The target was a VapC family toxin from a type II toxin-antitoxin system of Kordiimonas pumila: MGQVKVVFDSCILIDYLNGIKPAKAEIEALDKGSRCISTLTWIEVMVGVEEDHIDIVSDFLASFTVLSLNADVAMASVTVRKERKIKLPDAIIEATAIANNALLVTRNTKDFQASVSVRIPYTL

The starting binder was a nanobody (VHH) of 125 residues: QVQLVESGGGSVQAGGSLRLSCAASGKTDSISVMGWFRQAPGKEREGVAALSIVLDSTYYADSVKGRFTVSLDNAKNTVYLQMNSLKPEDTALYYCAARENFFGRLLNPENYDYWGQGTQVTVSA

The two are predicted to dock like this:
């Protein structure tokens, strides 16, 4: 089916792992083929992982499509960083969604506002 | 607040089995990991087993692998520790613990937020 691709921000995945029900609802509402994360989100989640979790978390992350930080994403990141003056990691995550025609899902209201391309489905 | 109540401890001869239960109540929606710990007299509290609720995965201390099994009954908010092939070295006060944060070493007691009162397991030779 023609599901819209979604790039989940790191905070959504972290909430999911912490058992936060709205995060679970957002992720599980999508078929696995539509669940995407940036390379940066993959790194941010894995940085927090100890040896005893590595296999479990790696399997969880493998259920997402990891979208590469390629030339298109890099160029979009430069534009986002300049225009929005947000930190580079957040700019890369947003740019990943933009370059891949995907909806960004985040709860970071400090750096993002809801729009046609950004969904903020819950706050904590 | 989460409250944890252990039960099922007791005395058993070496080679025997016991099943510990930990009933969780209160704001359990926020719990991501449940763990079992034990403390023998004169020793530090040590991790025995852990269960990640969200990922439905288990982790065991090397000393209990193949003998102990942790499981969850979501409908009853109860975690079990099935202890088989018990040894005198397993004698300890067993604690149930829970934590909200998924991250951090699973068998490190400092990573756990809520603790039960403990239930004694005694294994005689």
């Amino acid at each position: 089916m023609g599901q819209v691709k979604v790039v989940f921000d790191s905070c959504i995945l972290i909430d999911y792992l912490n058992g936060i029900k709205p995060a679970k609802a957002e992720i599980e509402a999508l078929d696995k083929g539509s669940r995407c994360i940036s390379t940066l989100t993959w790194i941010e989640v894995m940085v927090g992982v100890e040896e005893d979790h590595i296999d479990i978390v790696s399997d969880f992350l493998a259920s997402f499509t990891v979208l590469s930080l390629n030339a298109d994403v890099a160029m979009a990141s430069v534009t986002v960083r300049k225009e929005r003056k947000i930190k580079l990691p957040d700019a890369i995550i947003e740019a990943t969604a933009i370059a891949n025609n995907a909806l960004l899902v985040t709860r970071n209201t400090k750096d993002f506002q809801a729009s046609v391309s950004v969904r903020i489905p819950y706050t904590l | 607040q989460v409250q944890l109540v252990e039960s099922g401890g007791g005395s058993v001869q070496a080679g025997g089995s016991l099943r510990l239960s930990c009933a969780a109540s209160g704001k359990t929606d926020s719990i991501s990991v449940m763990g079992w710990f034990r403390q023998a007299p004169g020793k530090e509290r040590e991790g025995v087993a852990a269960l990640s609720i969200v990922l439905d995965s288990t982790y065991y201390a090397d000393s209990v692998k193949g003998r102990f099994t942790v499981s969850l009954d979501n409908a009853k908010n109860t975690v079990y520790l099935q202890m088989n092939s018990l040894k005198p070295e397993d004698t300890a006060l067993y604690y149930c613990a829970a934590r909200e944060n998924f991250f951090g070493r699973l068998l490190n007691p400092e990573n756990y937020d809520y603790w039960g009162q403990g239930t004694q397991v005694t294994v005689s030779a």

The site was largely helical and joined two stretches of the target, Ile14 to Lys21 and Val45 to Phe60. In the binder's CDR1, Asp29 formed a salt bridge with target Lys21, and Ser32 lay against target Asn18. From CDR2, Val54 met target Tyr16, Leu55 met target Leu17, Ile56 and Phe60, Ser57 touched target Ile56, and Tyr59 touched target Asp52.

In CDR3, Phe102 sat among target Leu17, Asn18, His53 and Val57, and Phe103 covered target Ile14 and Gly48. Binder Arg105 paired with target Glu50, while binder Leu106 rested on target Asp52 and His53.

Residues are numbered sequentially along each chain, not by an antibody scheme. Every structure and effect reported here was computed rather than measured. Each design was built on and compared with the baseline, the best design up to that point.

## Design 1

The predicted outcome of Ser32Ala, Arg105Lys and Leu106Pro was a loss of binding. The variant could not be placed reliably on the target, so its contacts were unknown. Binder Leu106 had made a backbone hydrogen bond to target Asp52, which proline, lacking an amide hydrogen, may have disrupted. The starting design remained the baseline.

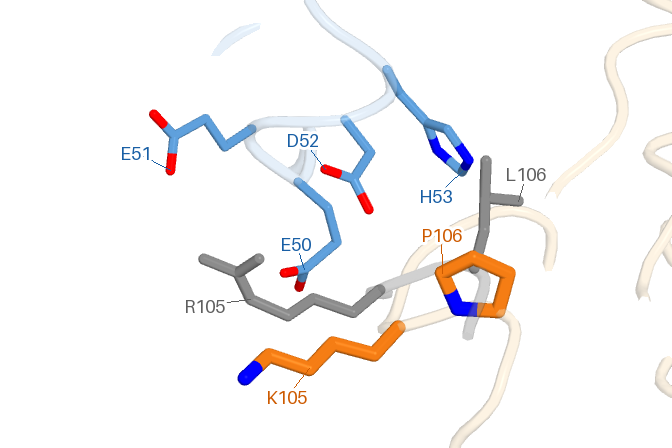
Arg105Lys and Leu106Pro are shown with old side chains in gray, new ones in orange and target Glu50 to His53 in blue. In every panel, a dashed line is a polar contact in that particular model; only those that persist from model to model count as bonds in the text.

## Design 2

Modelled binding for the Val54Ser, Leu55Ile and Phe103His variant seemed far weaker than for the baseline, and it was discarded. No dependable complex emerged. The original side chains had covered a mostly nonpolar surface including target Ile14, Tyr16, Leu17 and Phe60, which plausibly suited polar serine and histidine less well.

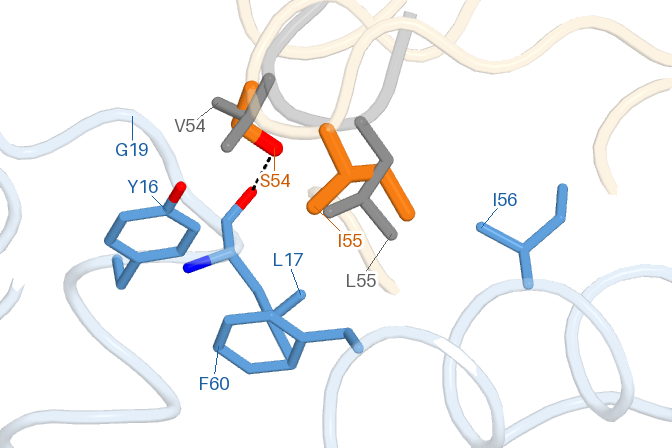
Leu55Ile and Val54Ser are shown near target Tyr16, Leu17, Ile56 and Phe60.

## Design 3

With Asp29Asn, Ser32Lys and Arg105His swapped in, the nanobody ended up a much weaker predicted binder, and the baseline stood. Its position on the target was uncertain. The substitutions removed the charges paired with target Lys21 and Glu50, and the long lysine may have crowded target Asn18 where a small serine had fitted.

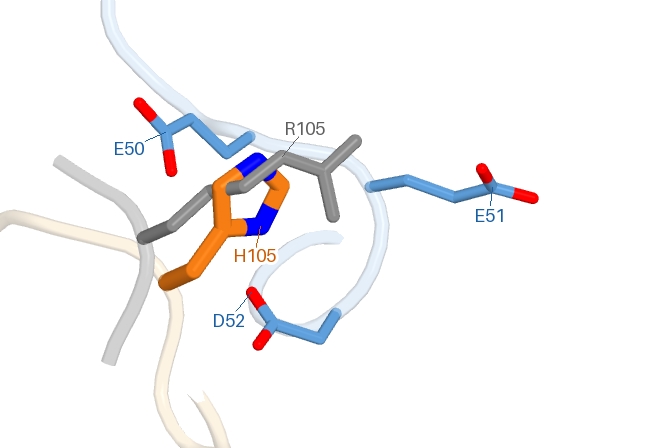
Arg105His is shown beside target Glu50, Glu51 and Asp52.

## Design 4

The binder bearing Leu55Trp and Phe102Arg was predicted to hold the target far less well than the baseline and was dropped. It had no well-defined binding mode. Both original residues had touched target Leu17 within a hydrophobic patch, where a bulky indole or a buried charge could be costly.

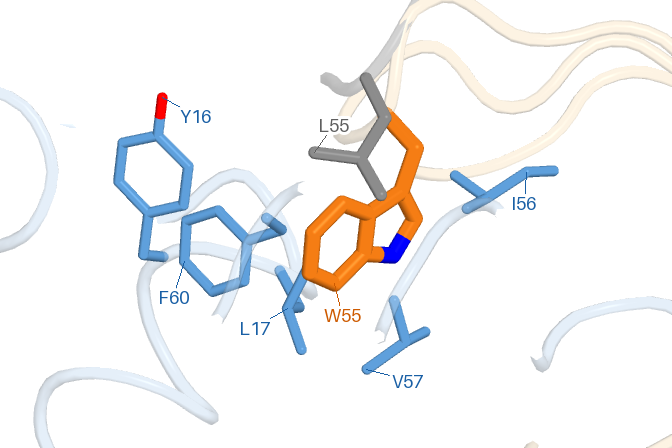
Leu55Trp is laid onto the earlier design's pose, near target Leu17, Ile56 and Phe60.

## Design 5

Applied together, Phe102Tyr and Phe103Tyr were predicted to be highly detrimental to binding and were not kept. The new contacts could not be established. Each ring gained only a hydroxyl, suggesting that at least one of their sites, around target Leu17 and Val57 or target Ile14 and Gly48, lacked room or a hydrogen-bond partner for it.

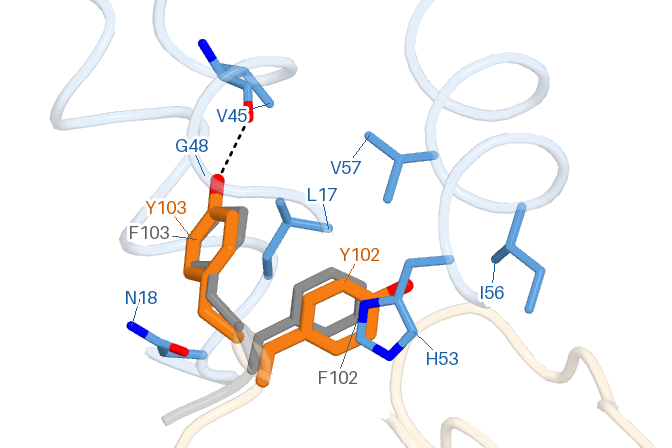
Phe102Tyr and Phe103Tyr are shown among target Leu17, Asn18, Gly48, His53 and Val57.

## Design 6

Engineering in Ser30Asn, Ser32Ala and Val54Ala gave the target a much tighter predicted partner, which became the baseline. Binder Ala54 kept the contact with target Tyr16 and added Leu17, while binder Ala32 stayed against target Asn18. Binder Ser30 had only grazed Asn18, and Asn30 extended this light contact to target Gly19 and Ile20. The smaller residue at 54 may have let CDR2 settle closer, although no substitution was tested alone.

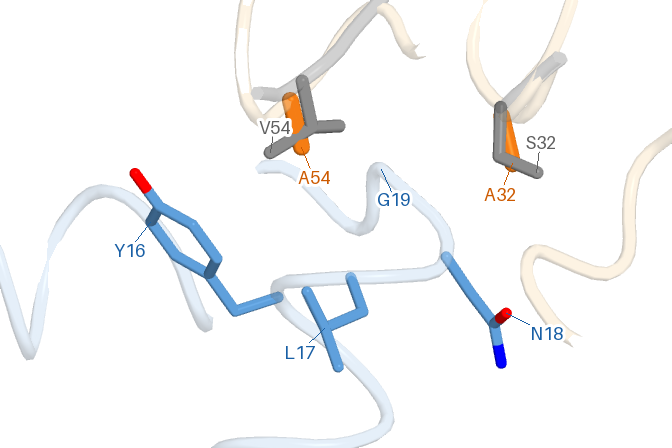
Val54Ala and Ser32Ala are shown against target Tyr16, Leu17, Asn18 and Gly19.

## Design 7

The computed outcome of Leu55Lys and Phe102Trp was a large loss of binding, leaving design 6 as the baseline. No trustworthy arrangement was found. Lysine brought charge to a position that had faced target Leu17, Ile56 and Phe60, and tryptophan may have outgrown the adjoining space filled by phenylalanine.

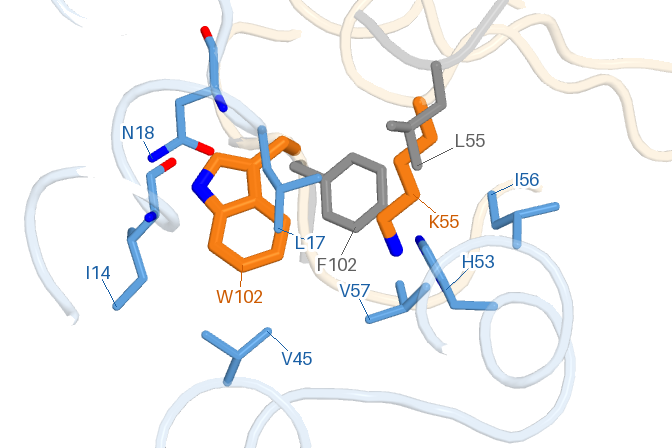
Phe102Trp and Leu55Lys are laid onto the earlier design's pose, near target Leu17, His53, Ile56 and Val57.

## Design 8

Predicted affinity for the Ser57Gly and Phe102Ile variant was far lower than for the baseline, and it was set aside. Its placement was unresolved. Both original residues had touched target Ile56. Branched isoleucine may have failed to reproduce the flat ring's reach across target Leu17, His53 and Val57, while glycine could have loosened CDR2.

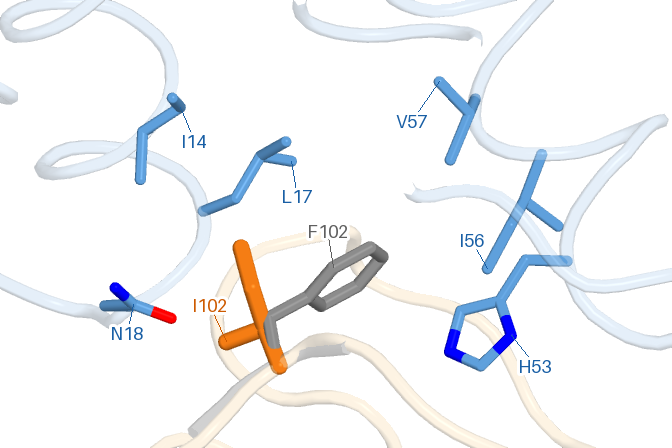
Phe102Ile is laid onto the earlier design's pose, among target Leu17, Asn18, His53 and Val57.

## Design 9

Swapping in Met34Val and Glu100Arg produced a stronger predicted binder, and both were carried forward. Binder position 34 made no steady target contact before or after, and position 100 only brushed target Asn18 in either form. Elsewhere, binder Asn30 came to rest on target Ile20. The contacts at the substituted positions did not explain the gain, which may have arisen through loop shape or overall charge.

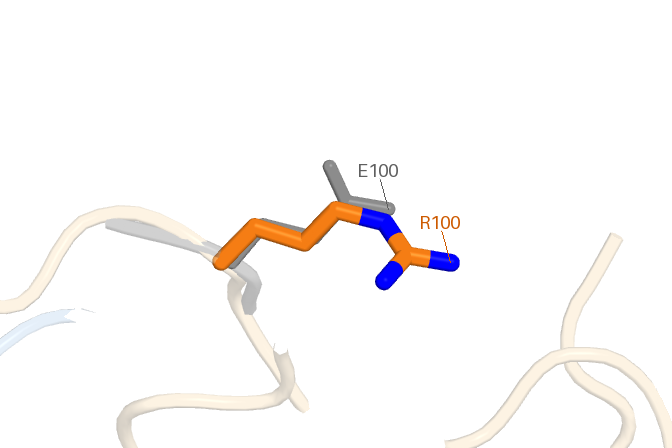
Glu100Arg is shown with no target residue close enough to be drawn.

## Design 10

The binder bearing Ala54Leu and Leu55Arg was expected to bind far more poorly than the new baseline and was rejected. It could not be positioned with confidence. Leucine added bulk where alanine had fitted against target Tyr16 and Leu17, and charged arginine was probably ill suited to target Leu17, Ile56 and Phe60.

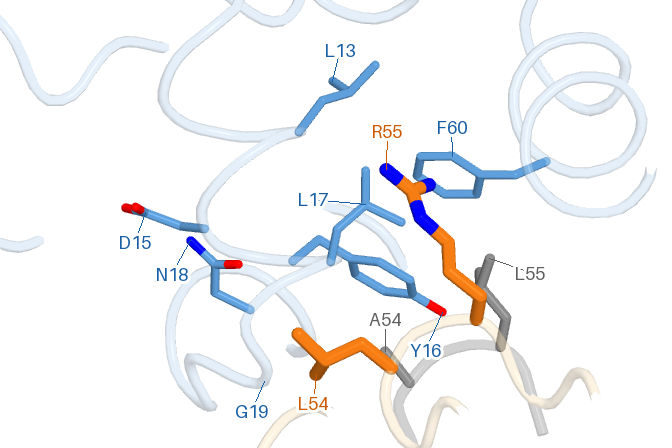
Leu55Arg and Ala54Leu are laid onto the earlier design's pose, near target Tyr16, Leu17 and Phe60.

## Design 11

Ala54Asp, Asn101Thr and Arg105Ser were predicted to be strongly detrimental to binding, so the baseline was unchanged. Binder Asp54 formed a salt bridge with target Lys24 in place of alanine's packing against Tyr16 and Leu17. Binder Ser105 traded the salt bridge to target Glu50 for hydrogen bonds with Glu50 and Asp52. Binder position 101 still only skimmed target Asn18, and Phe103 gained target Val49. The new polar contacts may have been too little compensation for the lost nonpolar packing.

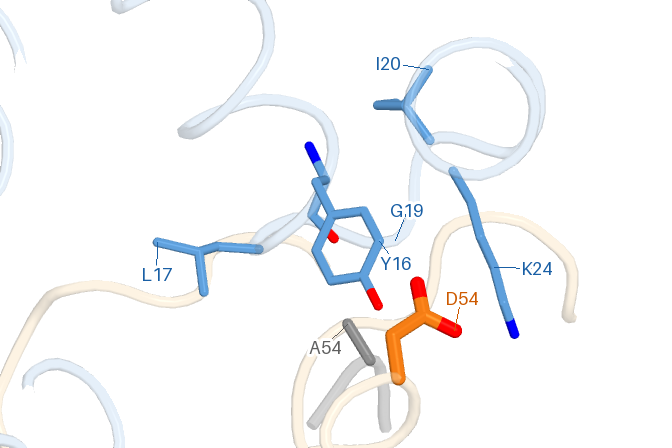
Ala54Asp is shown with target Tyr16, Leu17 and Lys24.

## Design 12

Introducing Asn30Lys, Ser57Pro and Phe102Met gave the target a much looser predicted partner, which was not retained. No reliable geometry was obtained. Flexible methionine may have replaced the aromatic ring poorly against target Leu17 and Val57, and proline could have distorted CDR2 beside target Ile56. Whether binder position 30 still reached target Ile20 was unknown.

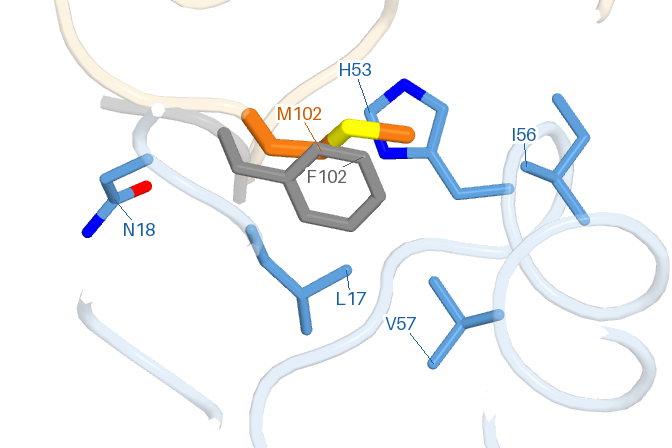
Phe102Met is shown among target Leu17, Asn18, His53, Ile56 and Val57.

## Design 13

The modelled outcome of Asn101Pro and Leu106Ile was a large loss of binding, and neither was adopted. The variant's contacts remained undetermined. Binder Asn101 had scarcely touched target Asn18, but a proline there might have bent the backbone presenting Phe102 and Phe103. Isoleucine might also have disturbed the fit against target Asp52 and His53.

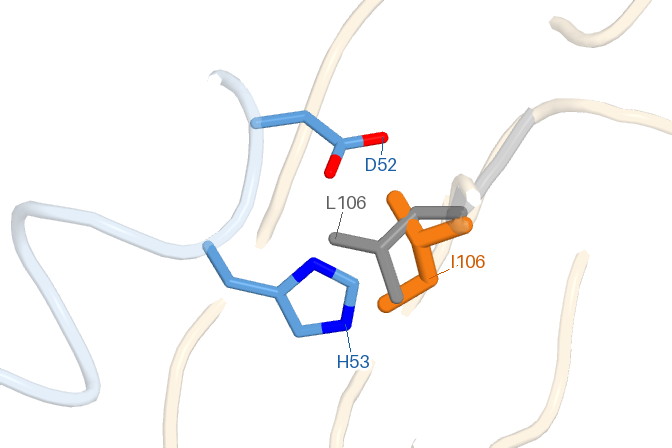
Leu106Ile is laid onto the earlier design's pose, beside target Asp52 and His53.

## Design 14

Computed binding for the Ser57Met, Phe102Leu and Arg105Tyr variant fell far below the baseline, which was kept. No credible complex was available to explain the result. Possible causes included added bulk beside target Ile56, loss of the ring against target Leu17 and Val57, and removal of the charge facing target Glu50.

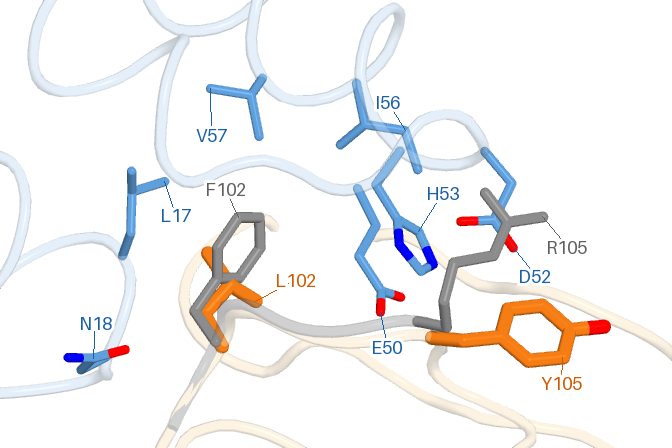
Phe102Leu and Arg105Tyr are shown with target Leu17, Glu50, Asp52, His53 and Val57.

## Design 15

With Asn30Gln and Arg105Ala swapped in, predicted binding ended up about level with the baseline, which remained design 9. Binder Gln30 lay on target Ile20 as asparagine had. Binder Ala105 lost the salt bridge and only grazed target Glu50 and Asp52, while Phe103 gained target Val49. The salt bridge therefore appeared dispensable here, unless the other changes offset its loss.

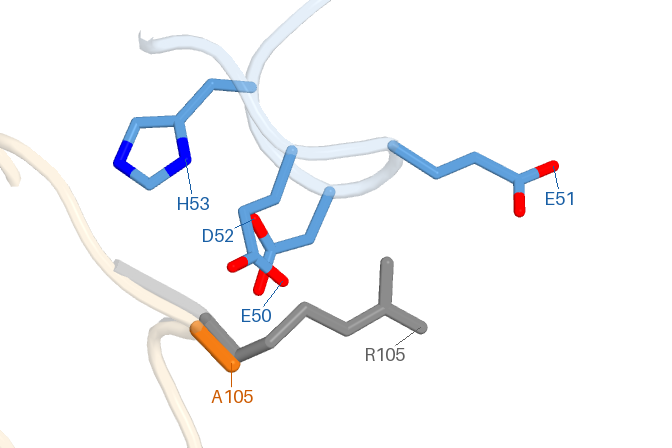
Arg105Ala is shown beside target Glu50, Glu51, Asp52 and His53.

## Design 16

The binder bearing Asn30Gly and Leu55Phe was predicted to grip the target far less well than the baseline and was discarded. Binder Gly30 exchanged packing against target Ile20 for a main-chain hydrogen bond with Gly19. Binder Phe55 kept leucine's partners and added target Tyr16 and Val57, and Phe103 reached target Val49.

However, binder Ser57 left target Ile56, and binder Phe102 and Leu106 lost their backbone hydrogen bonds to target His53 and Asp52, respectively. The larger ring may have gained its own contacts by displacing its neighbours.

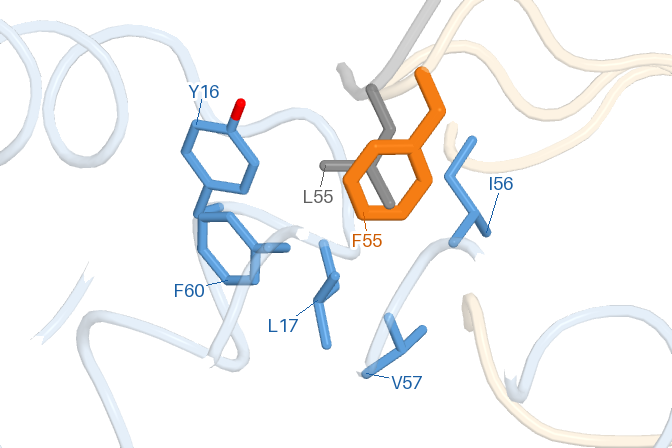
Leu55Phe is shown against target Tyr16, Leu17, Ile56, Val57 and Phe60.

## Design 17

Applied to the baseline, Ser52Val and Leu106Tyr were predicted to benefit binding, and both were carried forward. Binder Val52 made no steady contact, whereas serine had brushed target Ile56. Binder Tyr106 lay against target His53 but gave up leucine's packing and backbone hydrogen bond with target Asp52.

Binder Tyr59 also shifted from target Asp52 to His53, while binder Phe102 lost its contacts with that histidine. Binder Asn30 gained a hydrogen bond to the backbone of target Asn18, and Phe103 added target Val49. Aromatic packing around the histidine may have favored this rearrangement, but the two substitutions were not separated.

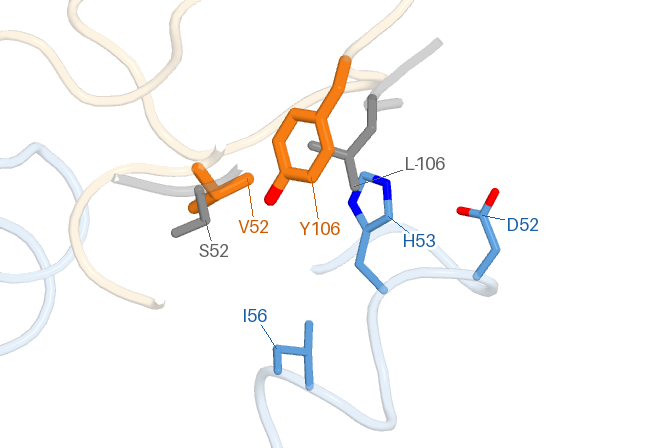
Leu106Tyr and Ser52Val are shown near target Asp52, His53 and Ile56.

## Design 18

Engineering in Arg100Tyr, Phe102Leu and Tyr106Leu gave the target a much looser predicted partner than the baseline, and none was kept. Binder Leu102 retained target Leu17 and the backbone hydrogen bond to Asn18, and gained His53, but no longer packed against Asn18 or Val57. Binder position 100 still only grazed target Asn18.

Binder Leu106 and Tyr59 returned to target Asp52, and binder Asp29 paired with target Lys21. Meanwhile, binder Asn30 lost its hydrogen bond and Arg105 lost a salt bridge with target Asp52. Losing the ring at 102 plausibly contributed, although the design also removed two residues acquired in earlier gains.

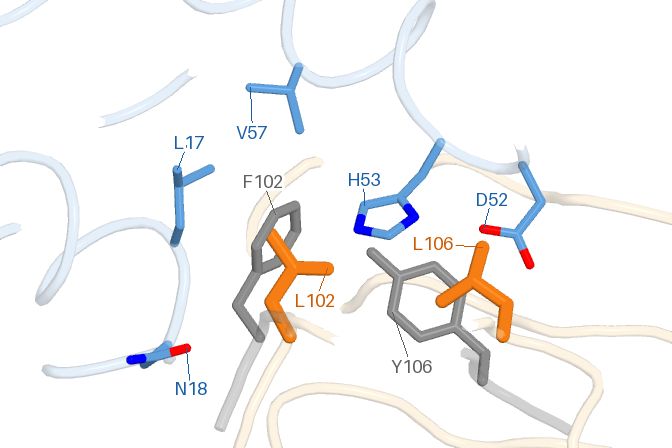
Phe102Leu and Tyr106Leu are shown with target Leu17, Asn18, Asp52, His53 and Val57.

## Resulting binder and target preferences

Design 17 was the best overall: QVQLVESGGGSVQAGGSLRLSCAASGKTDNIAVVGWFRQAPGKEREGVAALVIALDSTYYADSVKGRFTVSLDNAKNTVYLQMNSLKPEDTALYYCAARRNFFGRYLNPENYDYWGQGTQVTVSA

It carried Ser30Asn, Ser32Ala, Met34Val, Ser52Val, Val54Ala, Glu100Arg and Leu106Tyr. Its predicted binding was far stronger than that of the starting nanobody, and its interface was modelled with confidence.

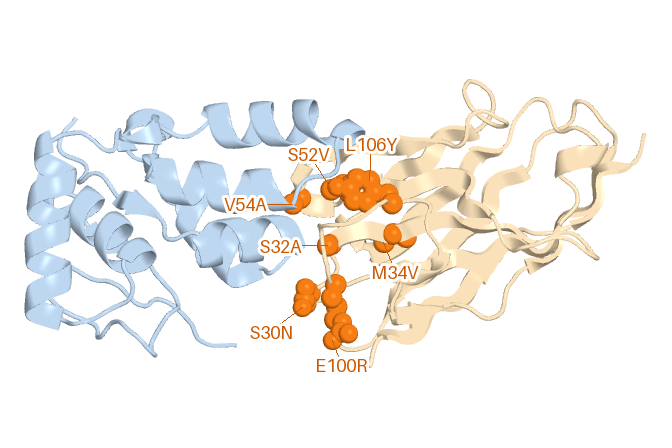
The final complex is shown with the target in pale blue, the binder in pale orange and side chains that differ from the start as orange spheres.

The predictions favored a hydrophobic core of three binder residues: Leu55 on target Leu17, Ile56 and Phe60; Phe102 on target Leu17, Asn18 and Val57; and Phe103 on target Ile14, Gly48 and Val49. Every design that altered one of them suffered a large predicted loss, even with conservative replacements, although each also carried another substitution.

Around this core, the favored binder had alanine at 32, forming a main-chain hydrogen bond with target Asn18, and alanine at 54, against target Tyr16 and Leu17. An amide side chain at 30 lay on target Ile20, Ser57 met target Ile56, and tyrosines at 59 and 106 met target His53. Binder Arg105 touched target Glu50 and paired with Asp52, though alanine had been tolerated there in an earlier baseline. Binder Val34, Val52 and Arg100 accompanied gains with little direct contact.

Overall, the predictions favored keeping leucine at 55 and phenylalanine at 102 and 103, with small residues at 32 and 54. They weighed against designs that put charge, polar groups or extra bulk at those positions, or proline at 57, 101 or 106.